Scientist: The target is a flavodoxin family protein from Trichomonas vaginalis: MLERSMIAYATQRGTAAAAAQRFSEILHMPVSSVTDIHPADLKQYNKIVLVVSNYGHGEAPPQCEAFFEEFFAIKDPDYFNGVQFAVFGCGSSKKAPYYLTFTKNVEQKMIELGATKIAEMGFVDSKNPDKSAIETWPVQLKFDEL

The starting minibinder is: FPSEFKSFSEFVKDLTDEVYNNPDLDDLERMDNIGYLIYMLLKYSKKLSPSIIKLIEKLIKDLKKLADKNNDKFSQDEAKELKKMYEEKLKKQ

A model of the two together, with the target as the first chain:
Amino acid sequence: MLERSMIAYATQRGTAAAAAQRFSEILHMPVSSVTDIHPADLKQYNKIVLVVSNYGHGEAPPQCEAFFEEFFAIKDPDYFNGVQFAVFGCGSSKKAPYYLTFTKNVEQKMIELGATKIAEMGFVDSKNPDKSAIETWPVQLKFDEL
Amino acid sequence: FPSEFKSFSEFVKDLTDEVYNNPDLDDLERMDNIGYLIYMLLKYSKKLSPSIIKLIEKLIKDLKKLADKNNDKFSQDEAKELKKMYEEKLKKQ
């Protein structure tokens, strides 16, 4: 039986990995690092959660560069037709205005490639002690059951 | 590099100033900015000029110093990786 859902994470210092692991527990979805897959592997799922750290001035974490170079190079507007997705960002508000830029770029690219956004972007700020979004945001996700 | 900068040279100047002269950065933020600057110098420089070589070597030294001061394993490992990348790029040019 084909897997229908995936949480994919891109992390620098482990924050996005930890959030993704917690989301896996809440959502009962498998989890993988983007360093272990290619963008084409995401086509086999119809439910995707992306958990990404923001680096520098809106760049991907360097260890994840290979995945995102391939990902942003895709031109086919139907590449992810039938895929439902949501994106969660990790960043530092000390990096304003850049701290959500990469997350927004990933979200916009999924839309350009034909995926359907099913929730507003979530985020956790490393400078804010309130990490409750990690527990509350995944509960809001409502994927179609078909 | 970010499109708001007129040139890579201006980006490097701005980020170098941020790394060394922003009094509001804590050590973790300073380490992150140093690592980012080294990475961008290695990624976007076609050839490493003598002035860029001097800058990269200073930045790697400062990153290691801050990482050791803070016992920050991630930045200690990053400094080693960036030094390896730097040495490989020098060898090829």
């Amino acid at each position: 039986m084909l897997e229908r859902s995936m949480i994919a994470y891109a992390t620098q210092r482990g924050t996005a990995a930890a959030a993704a692991q917690r989301f896996s527990e809440i959502l009962h979805m498998p989890v993988s690092s983007v360093t272990d897959i290619h963008p084409a592997d995401l086509k086999q799922y119809n439910k995707i959660v992306l958990v990404v750290s923001n680096y520098g001035h809106g760049e991907a974490p360097p260890q994840c560069e290979a995945f995102f170079e391939e990902f942003f190079a895709i031109k086919d507007p139907d590449y992810f037709n039938g895929v439902q997705f949501a994106v969660f960002g990790c960043g530092s508000s000390k990096k304003a205005p850049y701290y959500l830029t990469f997350t927004k770029n990933v979200e916009q690219k999924m839309i350009e490639l034909g995926a359907t956004k099913i929730a507003e972007m979530g985020f956790v700020d490393s400078k804010n002690p309130d990490k409750s979004a990690i527990e509350t945001w995944p509960v809001q996700l409502k994927f179609d059951e078909l | 590099f970010p499109s708001e900068f007129k040139s890579f040279s201006e980006f490097v100047k701005d980020l170098t100033d941020e790394v060394y002269n922003n009094p509001d950065l804590d050590d973790l933020e300073r380490m992150d900015n140093i690592g980012y600057l080294i990475y961008m110098l290695l990624k976007y420089s076609k050839k490493l000029s003598p002035s860029i070589i001097k800058l990269i070597e200073k930045l790697i030294k400062d990153l290691k110093k801050l990482a050791d001061k803070n016992n920050d394993k991630f930045s200690q490992d990053e400094a080693k990786e960036l030094k390896k990348m730097y040495e490989e790029k020098l060898k090829k040019q």

Where do they meet?

Colleague: Mostly at target loops bearing Gln12, Arg13, Tyr55, Gly56, His57, Glu59, Lys94, Lys95, Tyr98 and Lys127, plus helical Pro62 and Glu65. The binder's helix 2 supplies much of the contact. All structures here, and all verdicts on whether binding rises, falls or holds, are computed rather than measured.

Scientist: What does L25A do, in a binder loop?

Colleague: It is computed to be favorable, and the variant becomes the parent, the design to beat. Neither leucine nor alanine keeps steady contact with the target, so contacts don't explain the gain.

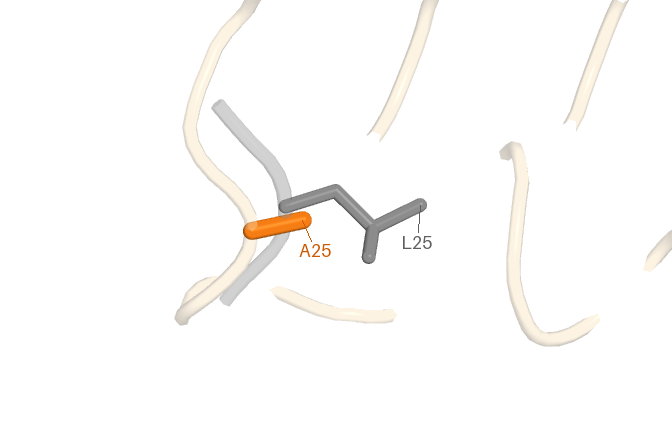
L25A, with no target residue near enough to draw; close-ups show old side chains gray, new ones orange and target residues blue. In every panel, a dashed line is a polar contact in that particular model; the text counts only contacts that most of the models share.

Scientist: And D14Q, in helix 1?

Colleague: The computed effect is favorable, so it is carried forward. Aspartate had no lasting contact, while glutamine grazes the target's His57. Binder Leu15 and Glu18 now engage His57 too, and Glu29 pairs with target Lys94. A longer, neutral side chain may help this helix settle against the histidine.

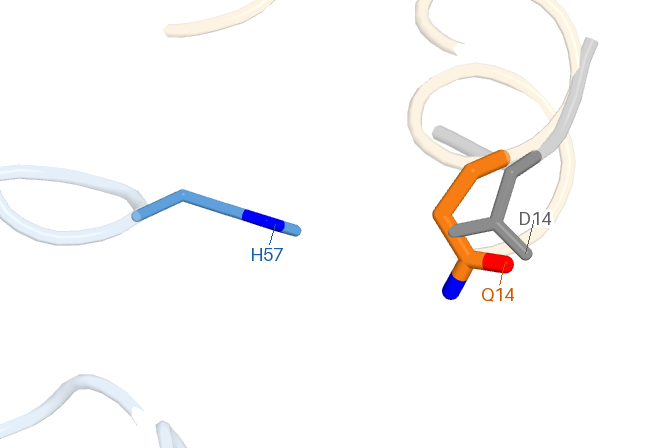
D14Q with target His57.

Scientist: What about Q14F at the same position?

Colleague: That is computed to be unfavorable. Phenylalanine rests more fully against target His57, but binder Leu15 and Glu18 lose their hold on it. The ring may crowd out its neighbors.

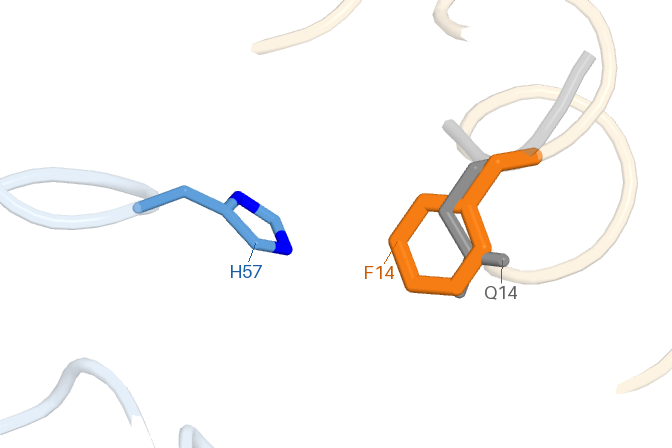
Q14F with target His57.

Scientist: How do E18H and L28N fare together?

Colleague: They are computed to be strongly unfavorable, and no reliable binding pose emerges. In the parent, Glu18 in helix 1 hydrogen-bonds to target His57, and Leu28 in helix 2 lies against target Arg13. Either substitution could be responsible.

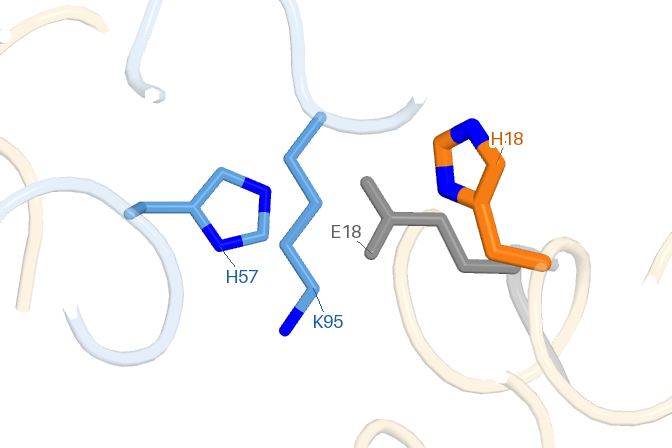
E18H with target His57 and Lys95.

Scientist: What happens with Y39K, in helix 2?

Colleague: By computation, it is highly unfavorable. Tyrosine covered the target's Tyr55, Pro62 and Glu65 and hydrogen-bonded to Glu65; lysine only skims them. Binder Lys43 loses its salt bridge to Glu65, and Tyr36 its bond to the target's His57 backbone. Contacts gained elsewhere don't compensate, suggesting this patch wants more than a complementary charge.

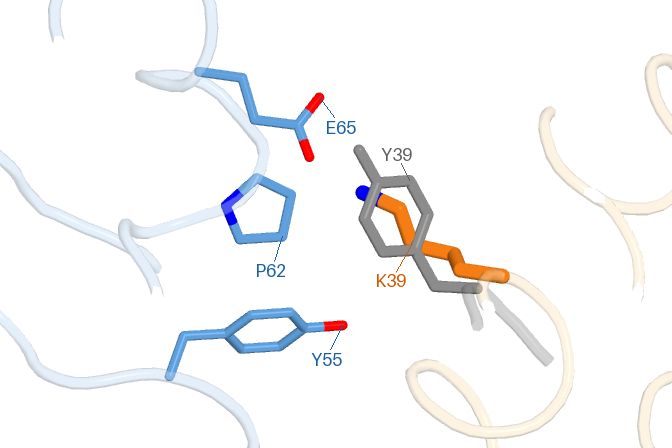
Y39K with target Tyr55, Pro62 and Glu65.

Scientist: And D26L, G35K and Y39F combined?

Colleague: The set is computed to be very unfavorable, with no trustworthy pose. It removes the loop carboxylate that paired with target Lys127, adds bulk where glycine grazed target Tyr55, and deletes the hydroxyl that bonded to target Glu65. Their effects can't be separated.

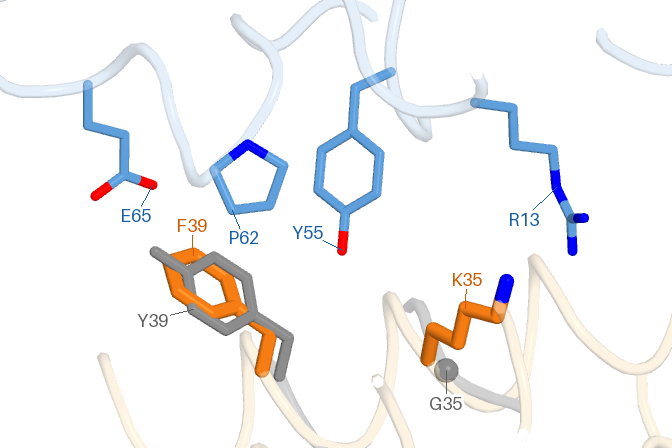
Y39F and G35K, laid onto the parent's pose, with target Arg13, Tyr55, Pro62 and Glu65.

Scientist: What does Y36H do, in helix 2?

Colleague: It is computed to be about neutral, so the parent stays. Tyrosine lay across target Tyr55, Gly56, His57 and Glu59, hydrogen-bonding to Glu59 and the His57 backbone. Histidine gives up His57 but keeps the Glu59 bond and the packing on Tyr55 and Gly56. Binder Met40 now meets Glu59, perhaps offsetting the losses.

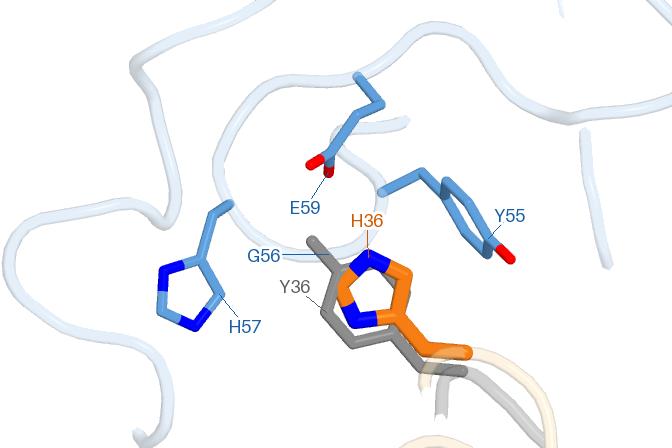
Y36H with target Tyr55, Gly56, His57 and Glu59.

Scientist: And Y36E?

Colleague: Predicted binding is essentially unchanged, and tyrosine remains. Glutamate still sits against target Tyr55 and Gly56, and trades Glu59 for a salt bridge to Lys95, while hydrogen-bonding to His57's backbone and side chain. Apparently a ring is optional here if that packing and a polar partner survive.

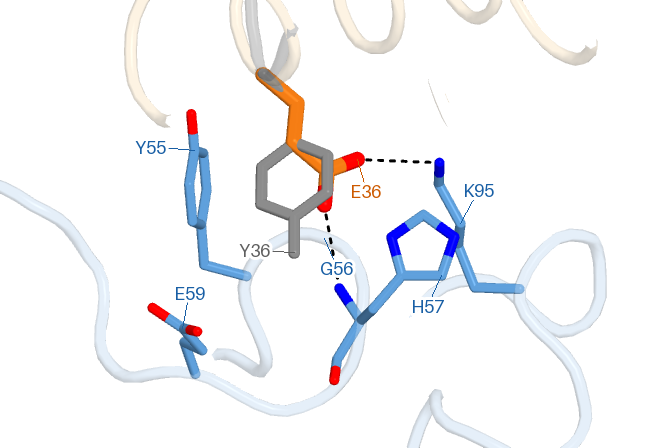
Y36E with target Tyr55, Gly56, His57, Glu59 and Lys95.

Scientist: What comes of L15V, D24K and S75V?

Colleague: This round is computed to be markedly unfavorable. In helix 1, the shorter Val15 hardly reaches target His57, which leucine pressed against. In helix 4, Val75 lacks serine's hydrogen bond to target Arg13. Loop position 24 still only brushes target Lys94, now with a like charge. Each could contribute.

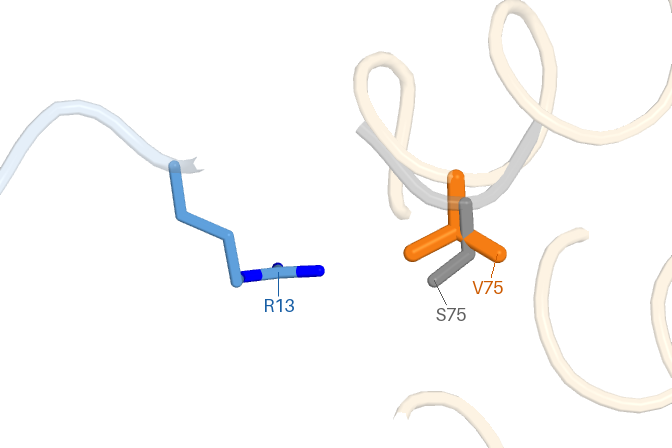
S75V with target Arg13.

Scientist: How about F5N and N22D, both in loops?

Colleague: Together they are computed to be favorable, giving a new parent. Asn5 abandons phenylalanine's packing on target His57, while position 22, previously out of contact, gains a salt bridge to target Lys94. Binder Gln14 now leans on His57 and hydrogen-bonds to target Tyr98, as Glu4 leaves Tyr98 and Glu29 loses its Lys94 bridge. The added charge plausibly suits this lysine-rich edge, though neither substitution appears alone.

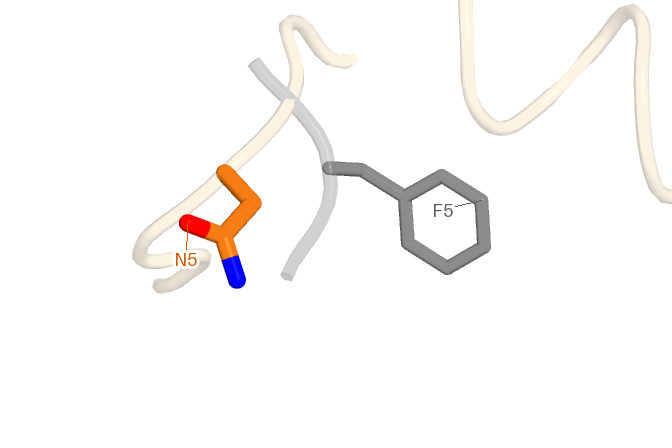
F5N, with the old binder laid onto the new pose and no target residue near enough to draw.

Scientist: What about Q14R, N33Q and Y39W?

Colleague: The computed result is strongly unfavorable. Arg14 loses the bond to target Tyr98 and scarcely meets His57. In helix 2, Gln33 loses asparagine's hydrogen bond to target Lys95. Trp39 still covers target Tyr55 and Pro62 but lets go of Glu65. These larger side chains may misplace their polar groups, though none can be singled out.

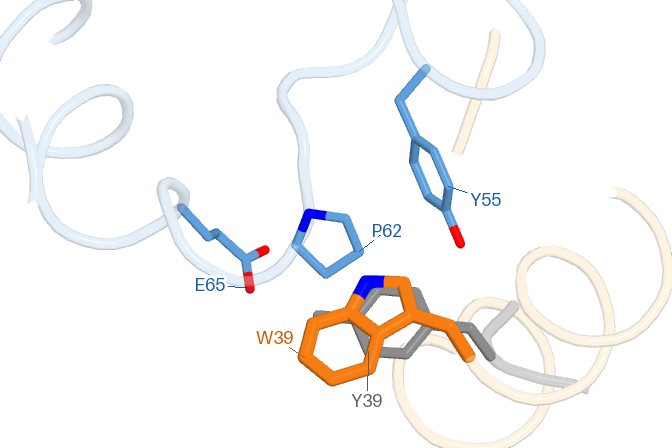
Y39W with target Tyr55, Pro62 and Glu65.

Scientist: And E29D, D32N and D77N?

Colleague: They are computed to be favorable, and all join the parent. In helix 2, Asp29 keeps glutamate's packing on target Lys94 and its salt bridge to Lys127, while Asn32 turns a salt bridge with target Arg13 into a hydrogen bond. Position 77, in helix 4, has no steady contact either way. Binder Glu18 gains a salt bridge to target Lys95, which may help, but the credit can't be assigned.

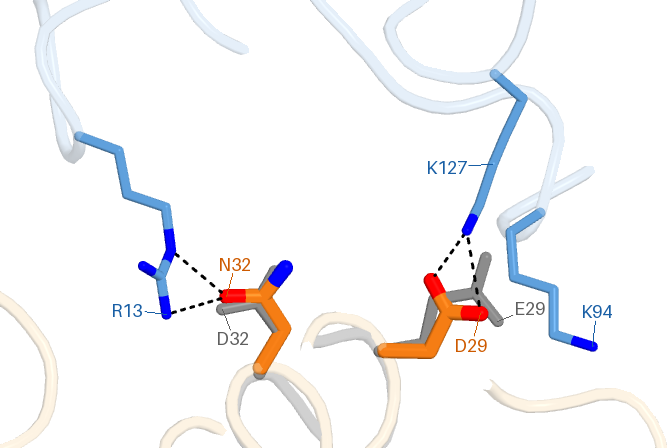
E29D and D32N with target Arg13, Lys94 and Lys127.

Scientist: How do D24N and D72L turn out?

Colleague: Heavily unfavorable, as computed. Position 24 grazes target Lys94 before and after, but loop residue Leu72 forfeits aspartate's salt bridge to target Arg13. Binder Gln14 also slips off target His57 and Tyr98, and Tyr39 packs less on Glu65. The lost bridge is a likely contributor, though it isn't isolated.

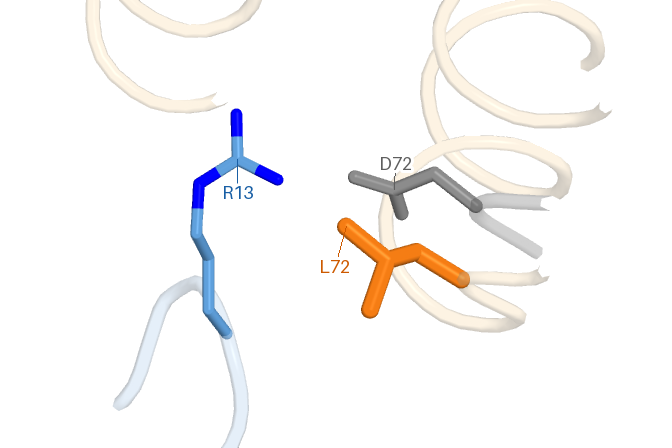
D72L with target Arg13.

Scientist: What if L28F accompanies Y36H?

Colleague: That pair is computed to be unfavorable. Phe28 hardly meets target Arg13, where leucine fitted closely. His36 keeps the bond to target Glu59 but loses the one to the His57 backbone, and binder Tyr39 comes off target Tyr55. Y36H alone was neutral, so suspicion falls on L28F, although that comparison used an earlier parent.

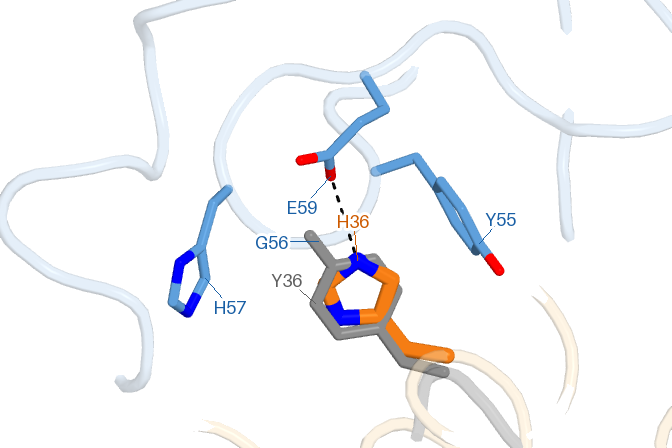
Y36H with target Tyr55, Gly56, His57 and Glu59.

Scientist: And K43N, in helix 2?

Colleague: On its own, it is computed to be very unfavorable. Lysine formed a salt bridge with target Glu65, whereas the short, neutral asparagine makes no steady contact. Binder Tyr39 also stops packing on Glu65, so the bridge may anchor this end of the helix.

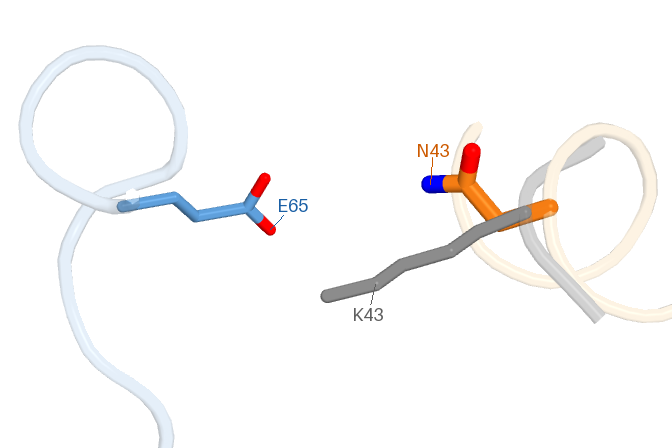
K43N with target Glu65.

Scientist: What do Q14F and E78D do?

Colleague: The combination is computed to be sharply unfavorable. Phe14 still packs on target His57 but cannot hydrogen-bond to Tyr98, and binder Phe11 and Leu15 leave His57, echoing the earlier Q14F round. In helix 4, Asp78 loses glutamate's faint contact with target Gln12 and may add to the cost.

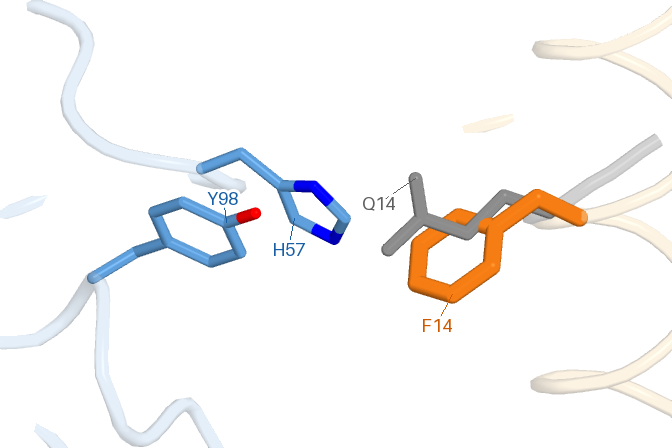
Q14F with target His57 and Tyr98.

Scientist: Which design comes out best overall?

Colleague: The one carrying F5N, D14Q, N22D, L25A, E29D, D32N and D77N. It is predicted to bind far better than the start, with a confidently modelled interface: FPSENKSFSEFVKQLTDEVYNDPDADDLDRMNNIGYLIYMLLKYSKKLSPSIIKLIEKLIKDLKKLADKNNDKFSQNEAKELKKMYEEKLKKQ

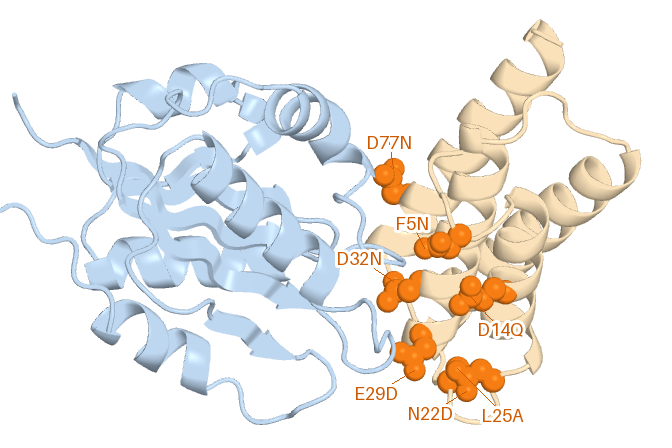
The whole final complex, with the target pale blue, the binder pale orange and side chains that differ from the start as orange spheres.

Scientist: So what does this target want from a binder?

Colleague: The predictions favor binder Tyr39 over the target's Tyr55, Pro62 and Glu65, with Lys43 supplying a positive charge for Glu65. Around target His57, they favor Gln14, which also reaches Tyr98, alongside hydrophobic Phe11 and Leu15. Position 36 is forgiving, accepting tyrosine, histidine or glutamate.

The target's Lys94, Lys95 and Lys127 are met by binder carboxylates at 18, 22, 26 and 29, plus Asn33. Target Arg13 gets packing from Leu28 and Phe74, hydrogen bonds from Asn32 and Ser75, and a salt bridge from Asp72. Much of the support for these two patches comes from combined substitutions, so individual preferences are less certain.

The clearest things to avoid, by these predictions, are phenylalanine at 14, lysine at 39 and asparagine at 43. More tentatively, avoid replacing Leu28 or Tyr39 with other side chains, or putting hydrophobic residues where polar ones meet the target's arginine and lysines.